Changes to a minibinder against an Actinomycetes antibiotic biosynthesis monooxygenase

Target monooxygenase: MSGEVRVLVHHHAEEPEEIRRAYHEVSSALAGVPGMLGNELLESVAGRPGFVVLSRWRDLRSFLAWEQGAEHRRSTAPLRPYQDRDLPVPYAIYQVSAAY

Starting minibinder, 81 residues: SVDESLRRLLRAIREFVREVAASPDLDDEERRNAFEFARNLLEQARRNLKKADNPEEQEAYIQLAMRQLERYEEWRSGEDQ

In silico complex, binder last:
């Protein structure tokens, strides 16, 4: 795959500071993951309440390699309790189709 | 091989659909959501394979589809908590 990948995971909590704290813990543990270009914590300001963790990847293979690895489950554990259970699926995976 | 990987994916999806259809524990909305997920998974896989330029890309798209099926099963059951 030639295009960069964007992975969005929806989160929700009664106490938003729990998500922010968990995100910083997770993000600090992700330094050096091959193919990860960066990640962001997005807070909803309109529409569905909650947060999205957006990760950016060089390509699909780098994301798949990380997701299949044991380190993925350990590194993201602090955020996992906050995944939005009110959605049928809390995540979406996109490949960049065009950019300016 | 791509052919083997694709056969595994299609078998996995067929098994998933059969289990959803037969499950006594799902309500109508849960069953509808699961069938829609499977339909969308197949359609996305088909479209991705059509645009892929080589066997390596085809394998990556098939692997993605297999992982999405596995993640959905874990998510629906609550096991990823």
């Amino acid at each position: 795959m030639s295009g960069e990948v964007r992975v969005l995971v929806h989160h929700h909590a009664e106490e938003p500071e729990e998500i922010r704290r968990a995100y910083h813990e997770v993000s600090s543990a992700l330094a050096g993951v091959p193919g990860m270009l960066g990640n962001e914590l997005l807070e909803s300001v309109a529409g569905r309440p909650g947060f999205v963790v957006l990760s950016r990847w060089r390509d699909l293979r780098s994301f798949l390699a990380w997701e299949q690895g044991a380190e993925h489950r350990r590194s993201t554990a602090p955020l996992r309790p906050y995944q939005d259970r009110d959605l049928p699926v809390p995540y979406a995976i996109y490949q960049v189709s065009a950019a300016y | 091989s791509v052919d083997e990987s694709l056969r595994r994916l299609l078998r996995a999806i067929r098994e998933f659909v059969r289990e959803v259809a037969a499950s006594p524990d799902l309500d109508d909305e849960e069953r509808r959501n699961a069938f829609e997920f499977a339909r969308n998974l197949l359609e996305q896989a088909r479209r991705n394979l059509k645009k892929a330029d080589n066997p390596e890309e085809q394998e990556a798209y098939i692997q993605l589809a297999m992982r999405q099926l596995e993640r959905y099963e874990e998510w629906r059951s609550g096991e990823d908590q």

The binder's third helix lay across target helix residues Leu60, Leu64 and Glu67, target strand residues Tyr91 and Gln95, and the target loop from Gln83 to Pro90. All structures and binding outcomes were predicted from modeled complexes, and none was measured. Residues below belong to the binder unless marked as the target's. Each mutant was made from the template, meaning the best design at that point.

1. Leu64→Ile changed a helix 3 residue that rested against target Leu60 and Leu64. The predicted call was reduced binding, and leucine stayed. Isoleucine kept both partners and reached target Phe63 and Ile93, while Gln63 lost target Leu64. Branching next to the backbone may have suited this helical position poorly despite the added contacts.

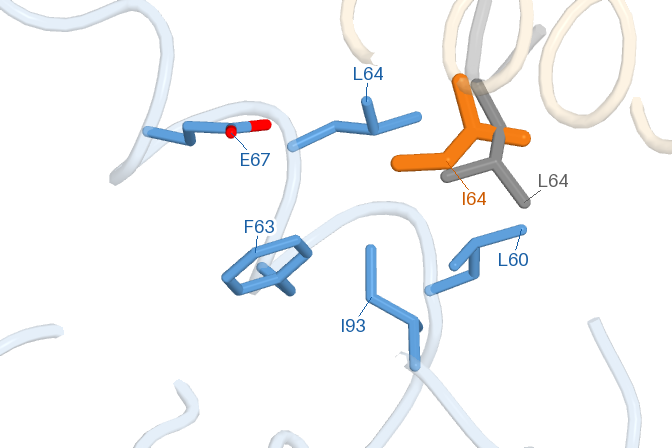
Leu64→Ile, with the old side chain in gray, the new in orange, and target Leu60, Phe63, Leu64 and Ile93 in blue. Dashes in these pictures mark polar contacts in a single prediction; some don't hold up in repeat predictions, and the text doesn't count them.

2. Tyr61→Phe came with Arg71→Asp. Tyr61 had touched target Leu60 and hydrogen-bonded to target Gln95, while Arg71 had formed a salt bridge with target Glu67 and leaned on target Tyr91. The mutant showed far poorer predicted binding and was dropped. Phe61 lacked the hydrogen bond, and Asp71, though bonded to target Tyr91, put negative charge beside target Glu67. The missing hydroxyl and the repulsion could both have contributed.

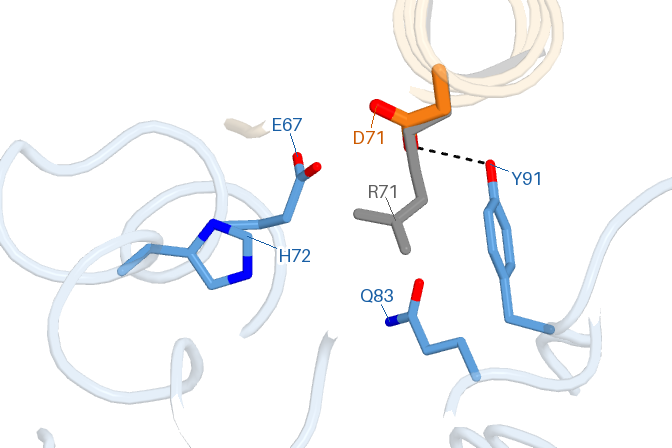
Arg71→Asp with target Glu67, His72, Gln83 and Tyr91.

3. Gln81→Phe altered the last residue, which had only grazed target Arg80, Pro81 and Arg85. With it in place, predicted binding stayed level, and the template stood. Phe81 met target Tyr91 and made a backbone hydrogen bond to target Gln83. The cost of ordering a loose tail may have offset these gains.

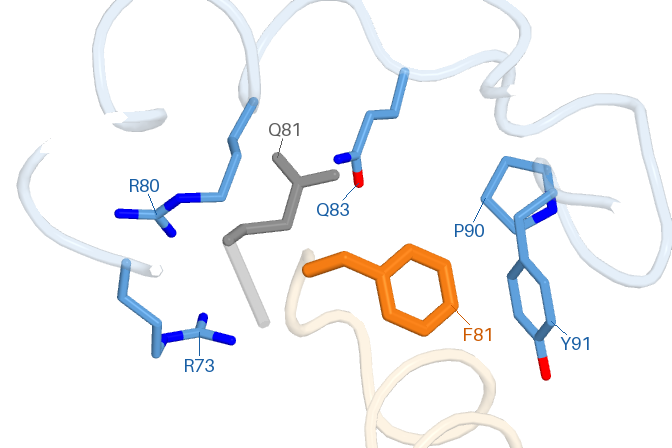
Gln81→Phe with target Gln83, Pro90 and Tyr91, the old binder overlaid on the new pose.

4. Tyr72→Phe and Glu74→Gln changed helix 3 residues that had, respectively, touched target Val89 and paired with target Arg73. In the modeled complex, the mutant bound about as favorably as the template and was not adopted. Phe72 held its contact, while Gln74 had no stable partner. The salt bridge seemed dispensable, although new backbone hydrogen bonds from the tail may have compensated.

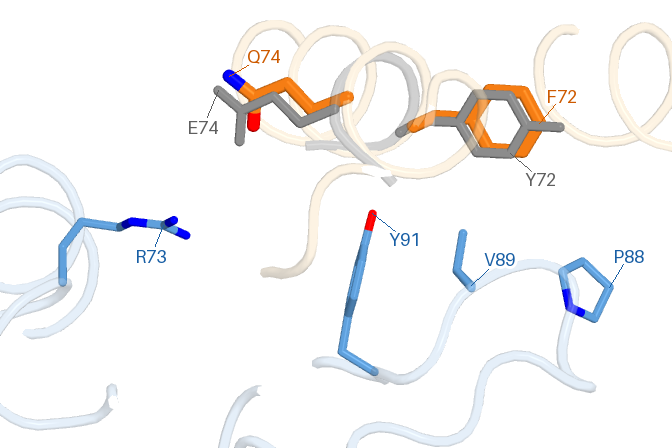
Tyr72→Phe and Glu74→Gln with target Arg73, Pro88, Val89 and Tyr91.

5. Gln68→Thr accompanied Trp75→Ile. Gln68 had hydrogen-bonded to target Tyr91, and Trp75 had spread over target Gln83, Asp84, Arg85 and Pro90, with hydrogen bonds to target Arg85 and Pro88. The pair made for a worse predicted binder and was dropped. Thr68 still engaged target Tyr91, but Ile75 reached only target Pro90 and Tyr91. Losing the broad indole ring was the likelier cause, though it was not tested alone.

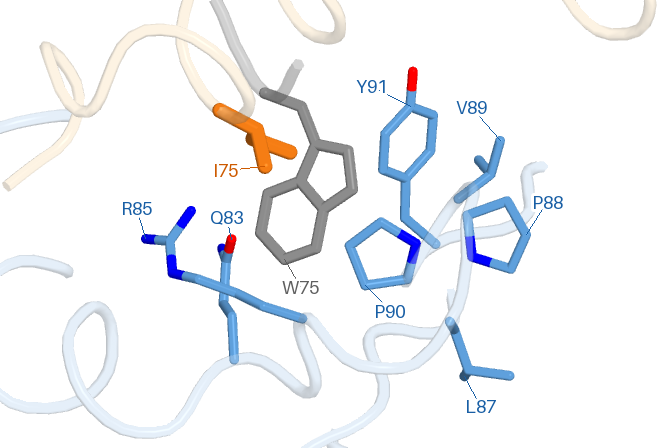
Trp75→Ile with target Gln83, Arg85, Pro88, Pro90 and Tyr91.

6. Tyr61→Glu replaced the ring between target Leu60 and Gln95, and Asp80→Asn neutralized a tail residue paired with target Arg85. The predicted call was greatly reduced binding, so neither was kept. The mutant could not be placed reliably, leaving its contacts unknown. A charge beside target Leu60 and a lost salt bridge were both plausible liabilities.

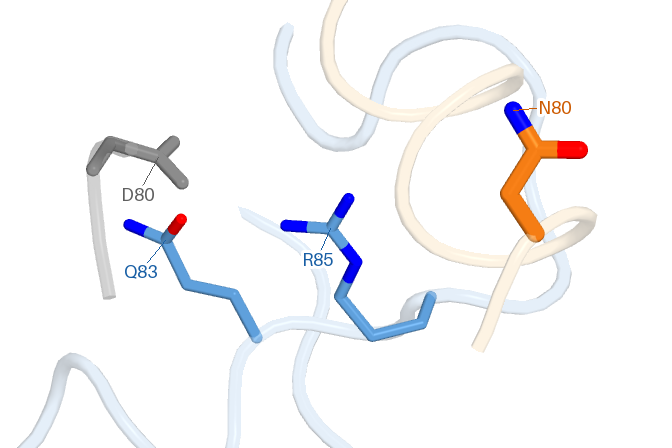
Asp80→Asn with target Gln83 and Arg85, the mutant overlaid on the template's pose.

7. Tyr72→Val removed the ring on target Val89, and Gln81→Asp changed the loosely held terminus. The mutant showed poorer predicted binding and was set aside. Val72 still touched target Val89, and Asp81 only brushed target Arg80. The contacts did not explain the decline.

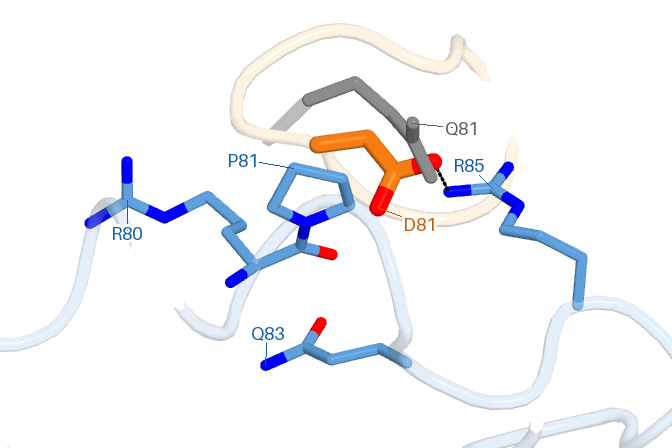
Gln81→Asp with target Arg80, Pro81, Gln83 and Arg85.

8. Lys51→Tyr, at a helix 2 position skimming target Gln95, was combined with Leu64→Trp, which faced target Leu60 and Leu64. With both in place, predicted binding fell sharply, and the template stood. No dependable bound arrangement emerged. Tryptophan may have been too bulky for the space between the helices, but its effect was not separated from that of Tyr51.

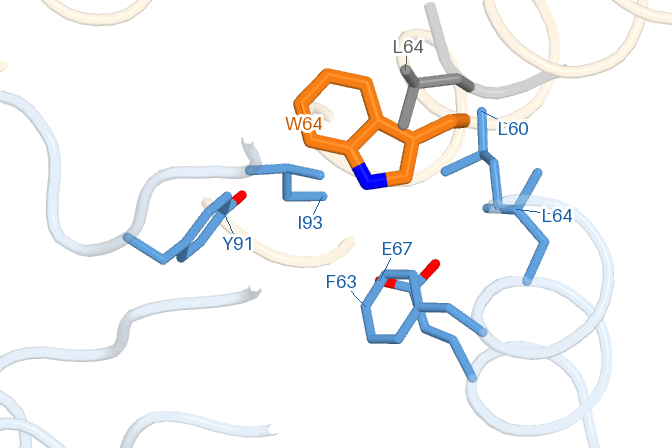
Leu64→Trp with target Leu60, Phe63, Leu64, Tyr91 and Ile93.

9. Gln68→Leu replaced a hydrogen-bond partner of target Tyr91, alongside Gln81→Phe at the scarcely engaged terminus. In the model, this mutant bound about as favorably as the template and was not carried forward. Leu68 lay against target Tyr91, and Phe81 reached target Val9, Pro90 and Tyr91. Arg71, however, left that tyrosine and sat near the like-charged target Arg73, possibly canceling any gain.

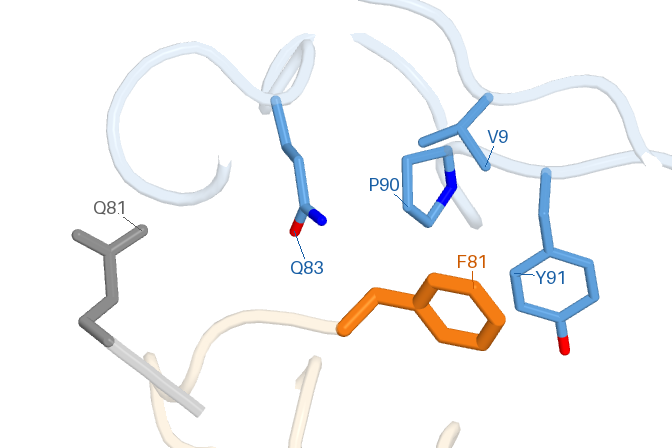
Gln81→Phe with target Val9, Gln83, Pro90 and Tyr91, the old binder overlaid on the new pose.

10. Tyr72→Phe alone removed the hydroxyl from the ring on target Val89. It made for an essentially unchanged binder in the prediction, and tyrosine stayed. Phe72 preserved the contact, suggesting that the hydroxyl contributed little.

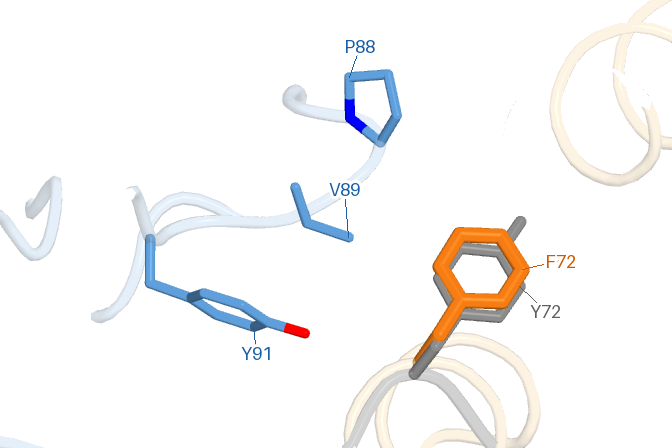
Tyr72→Phe with target Pro88, Val89 and Tyr91.

11. Gln63→Ser and Gln68→His changed the glutamines that met target Leu64 and Tyr91, respectively. The predicted call was reduced binding, and both were dropped. His68 retained the packing and hydrogen bond, whereas Ser63 hardly reached the target. Lost coverage of target Leu64 was a possible cause, though histidine could also have fitted less well.

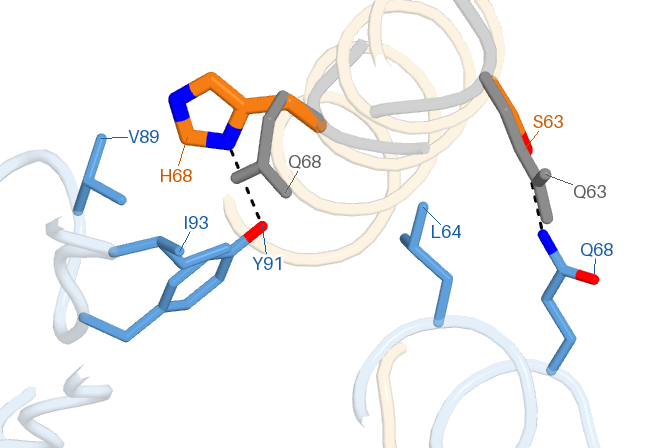
Gln63→Ser and Gln68→His with target Leu64, Gln68, Tyr91 and Ile93.

12. Glu57→Asp shortened a side chain lying on target Met1, and Ala60→Leu enlarged one that had scarcely reached target Met1, Leu60, Arg61 and Leu64. The mutant showed better predicted binding and became the template. Asp57 kept its contact, and the new leucine settled against target Leu60, Arg61 and Leu64. Elsewhere, Asn33 gained target Pro88 and Gln68 loosened from target Tyr91. Filling a largely nonpolar gap probably helped, although neither change was isolated.

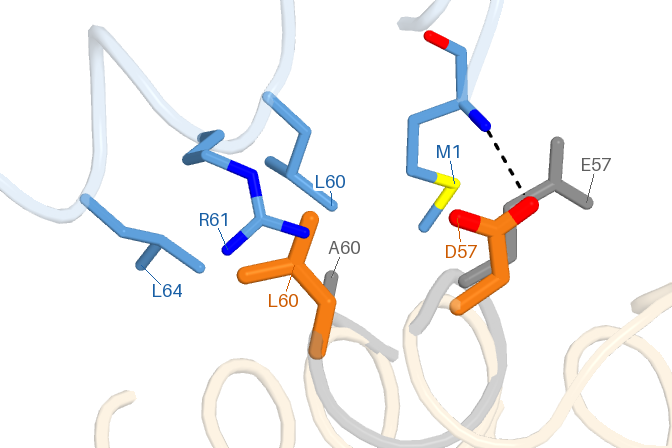
Glu57→Asp and Ala60→Leu with target Met1, Leu60, Arg61 and Leu64.

13. Gln68→Leu was paired with Glu79→Gly. Gln68 now only grazed target Tyr91 and Ile93, and Glu79 in the tail had no lasting contact. With these in place, predicted binding rose, and both entered the template. Leu68 rested on target Tyr91, the Gly79 backbone bonded to target Arg85, Trp75 bonded to the backbone of target Leu87, and Asp80 paired with target Arg73, although Leu60 lost some packing. Glycine may have let the tail settle. Leu68 had brought no net gain in mutant 9, so any benefit from it may have depended on context.

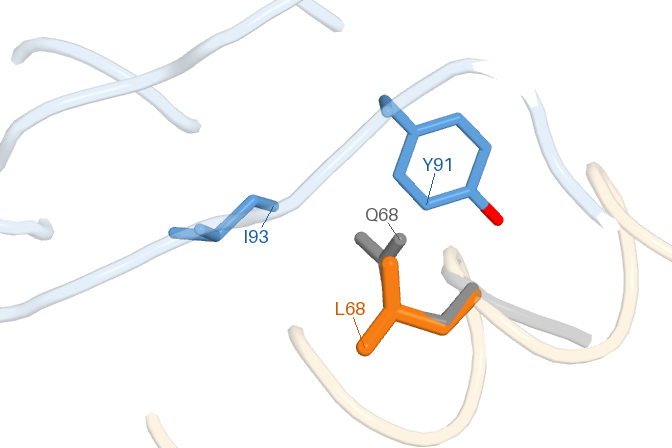
Gln68→Leu with target Tyr91 and Ile93.

14. Tyr72→Trp enlarged the ring on target Val89. In the modeled complex, the mutant bound less favorably than the template and was dropped. Trp72 added target Pro88, but Trp75 lost its bond to target Leu87, and Gln81 lost its hold on target Gln83 and Pro90. The larger ring apparently disturbed the neighboring fit along the loop.

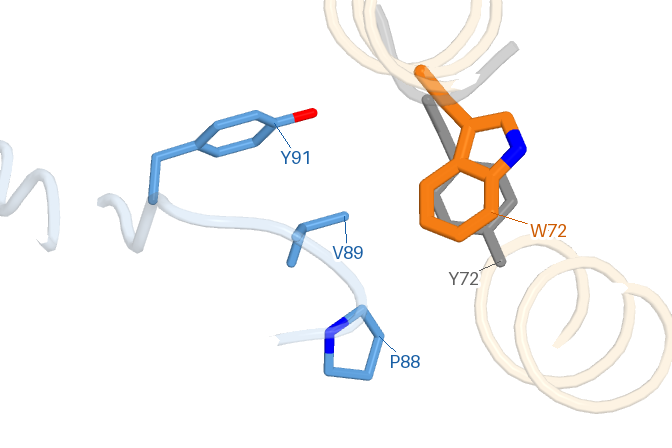
Tyr72→Trp with target Pro88, Val89 and Tyr91.

15. Arg71→Glu reversed the charge of the residue paired with target Glu67. It made for a worse predicted binder and was not kept. Glu71 touched target Tyr91 but faced target Glu67 with like charge, and Trp75 and Gly79 lost hydrogen bonds to the target loop. As with aspartate in mutant 2, repulsion was a likely cause.

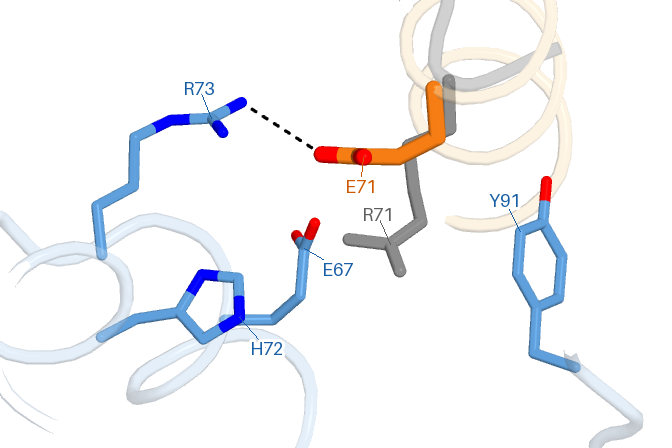
Arg71→Glu with target Glu67, His72, Arg73 and Tyr91.

16. Asp57→Ser came with Gln63→Met. Asp57 had bonded to the backbone of target Met1, while Gln63 had touched target Leu64 and bonded to target Gln68. The predicted call was no real change in binding, and the template stood. Ser57 kept the backbone bond, and Met63 lay against both of the glutamine's partners, so each seemed an adequate substitute.

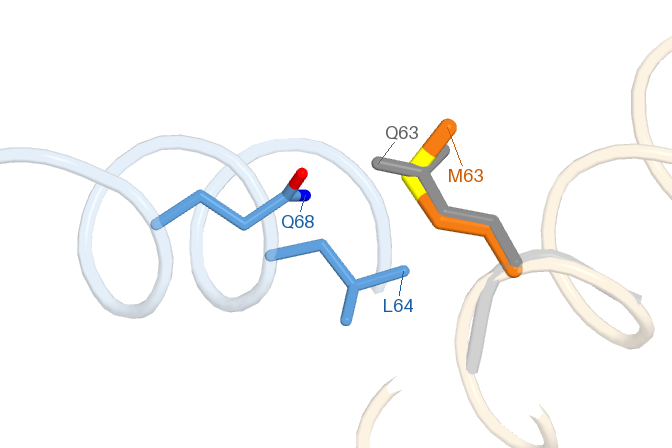
Gln63→Met with target Leu64 and Gln68.

17. Asp57→Glu lengthened the side chain bonded to target Met1, and Leu60→Tyr enlarged the one then touching target Met1 and Arg61. The mutant showed poorer predicted binding and was dropped. Those contacts survived and Tyr60 added target Leu64, but distant Trp75 and Gln81 lost hydrogen bonds to the target loop. Extra bulk at one end of the helix may have shifted the other.

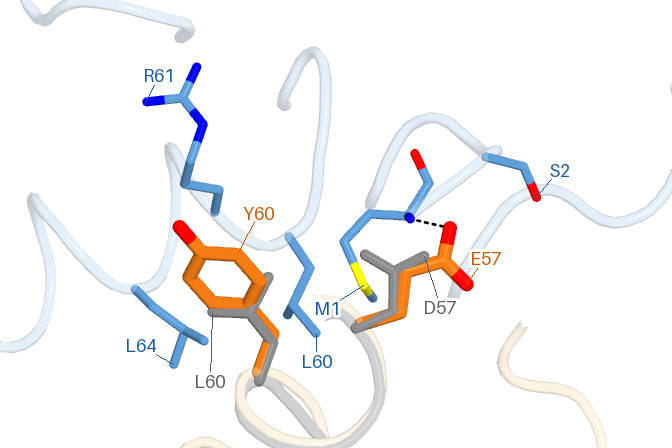
Asp57→Glu and Leu60→Tyr with target Met1, Leu60, Arg61 and Leu64.

18. Asp57→Tyr replaced the same partner of target Met1, and Gly78→Asp changed a tail residue that had skimmed target Arg85. With both in place, predicted binding fell steeply, and neither was kept. Tyr57 touched target Met1 without the hydrogen bond, Asp78 found no steady partner, and Tyr61 lost target Met1, Leu60 and Gln95. The new ring may have displaced Tyr61, though losing glycine's flexibility could also have mattered.

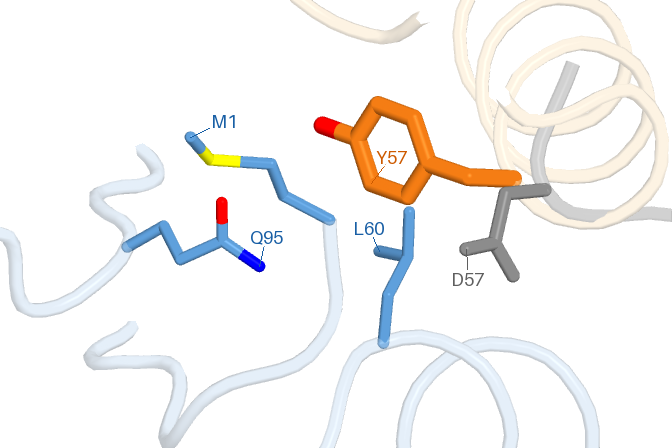
Asp57→Tyr with target Met1, Leu60 and Gln95.

19. Arg71→Lys offered target Glu67 a different positive partner for its salt bridge. In the model, the mutant bound more favorably than the template and replaced it. Lys71 kept the bridge and also lay against target Tyr91. Leu60 regained target Leu60 and Leu64, and Arg67 met target Glu67, while Gln63 lost its bond to target Gln68 and Trp75 left target Val89. The slimmer cation may have let the helix seat more closely.

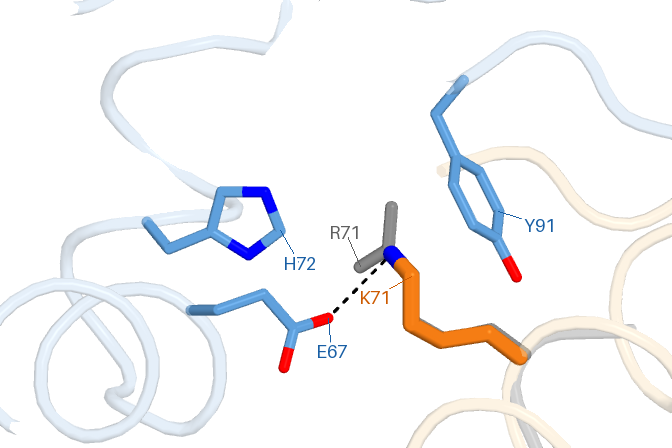
Arg71→Lys with target Glu67, His72 and Tyr91.

The best design overall was mutant 19: SVDESLRRLLRAIREFVREVAASPDLDDEERRNAFEFARNLLEQARRNLKKADNPEDQELYIQLAMRLLEKYEEWRSGGDQ

It carried Glu57→Asp, Ala60→Leu, Gln68→Leu, Arg71→Lys and Glu79→Gly. Its interface was modeled with confidence, and its predicted binding was far better than that of the starting design.

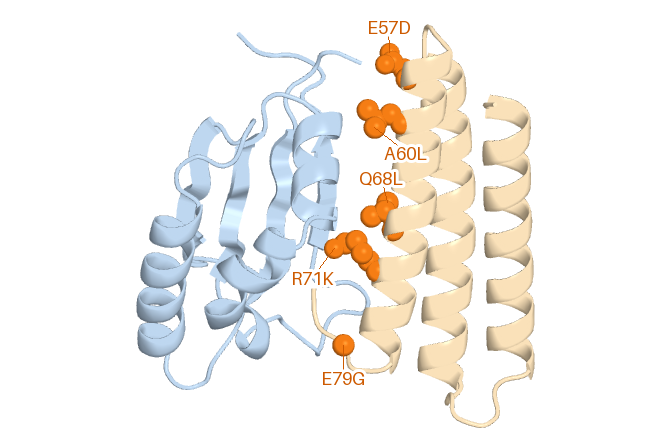
The whole final complex, with the target in pale blue, the binder in pale orange, and side chains that differ from the start as orange spheres.

The predictions favored a helix with a closely fitted nonpolar face: leucines at 60 and 64 against target Leu60 and Leu64, Leu68 on target Tyr91, and Tyr61 spanning target Met1, Leu60 and Gln95. Position 71 did best with a positive charge opposite target Glu67, lysine more so than arginine. Along the target loop, the models favored tyrosine or phenylalanine at 72 and tryptophan at 75, followed by a tail with Gly79 and with Asp80 near target Arg73 and Arg80. A short hydrogen-bonding side chain suited position 57.

Single changes argued against isoleucine at 64, glutamate at 71 and tryptophan at 72. Paired changes, whose causes were less certain, argued against large rings at 57, 60 or 64, replacing Tyr61 or Trp75, and much smaller side chains at 63 or 72. Added local contact often came with poorer predicted binding when it cost the binder its hold elsewhere, especially on the target loop.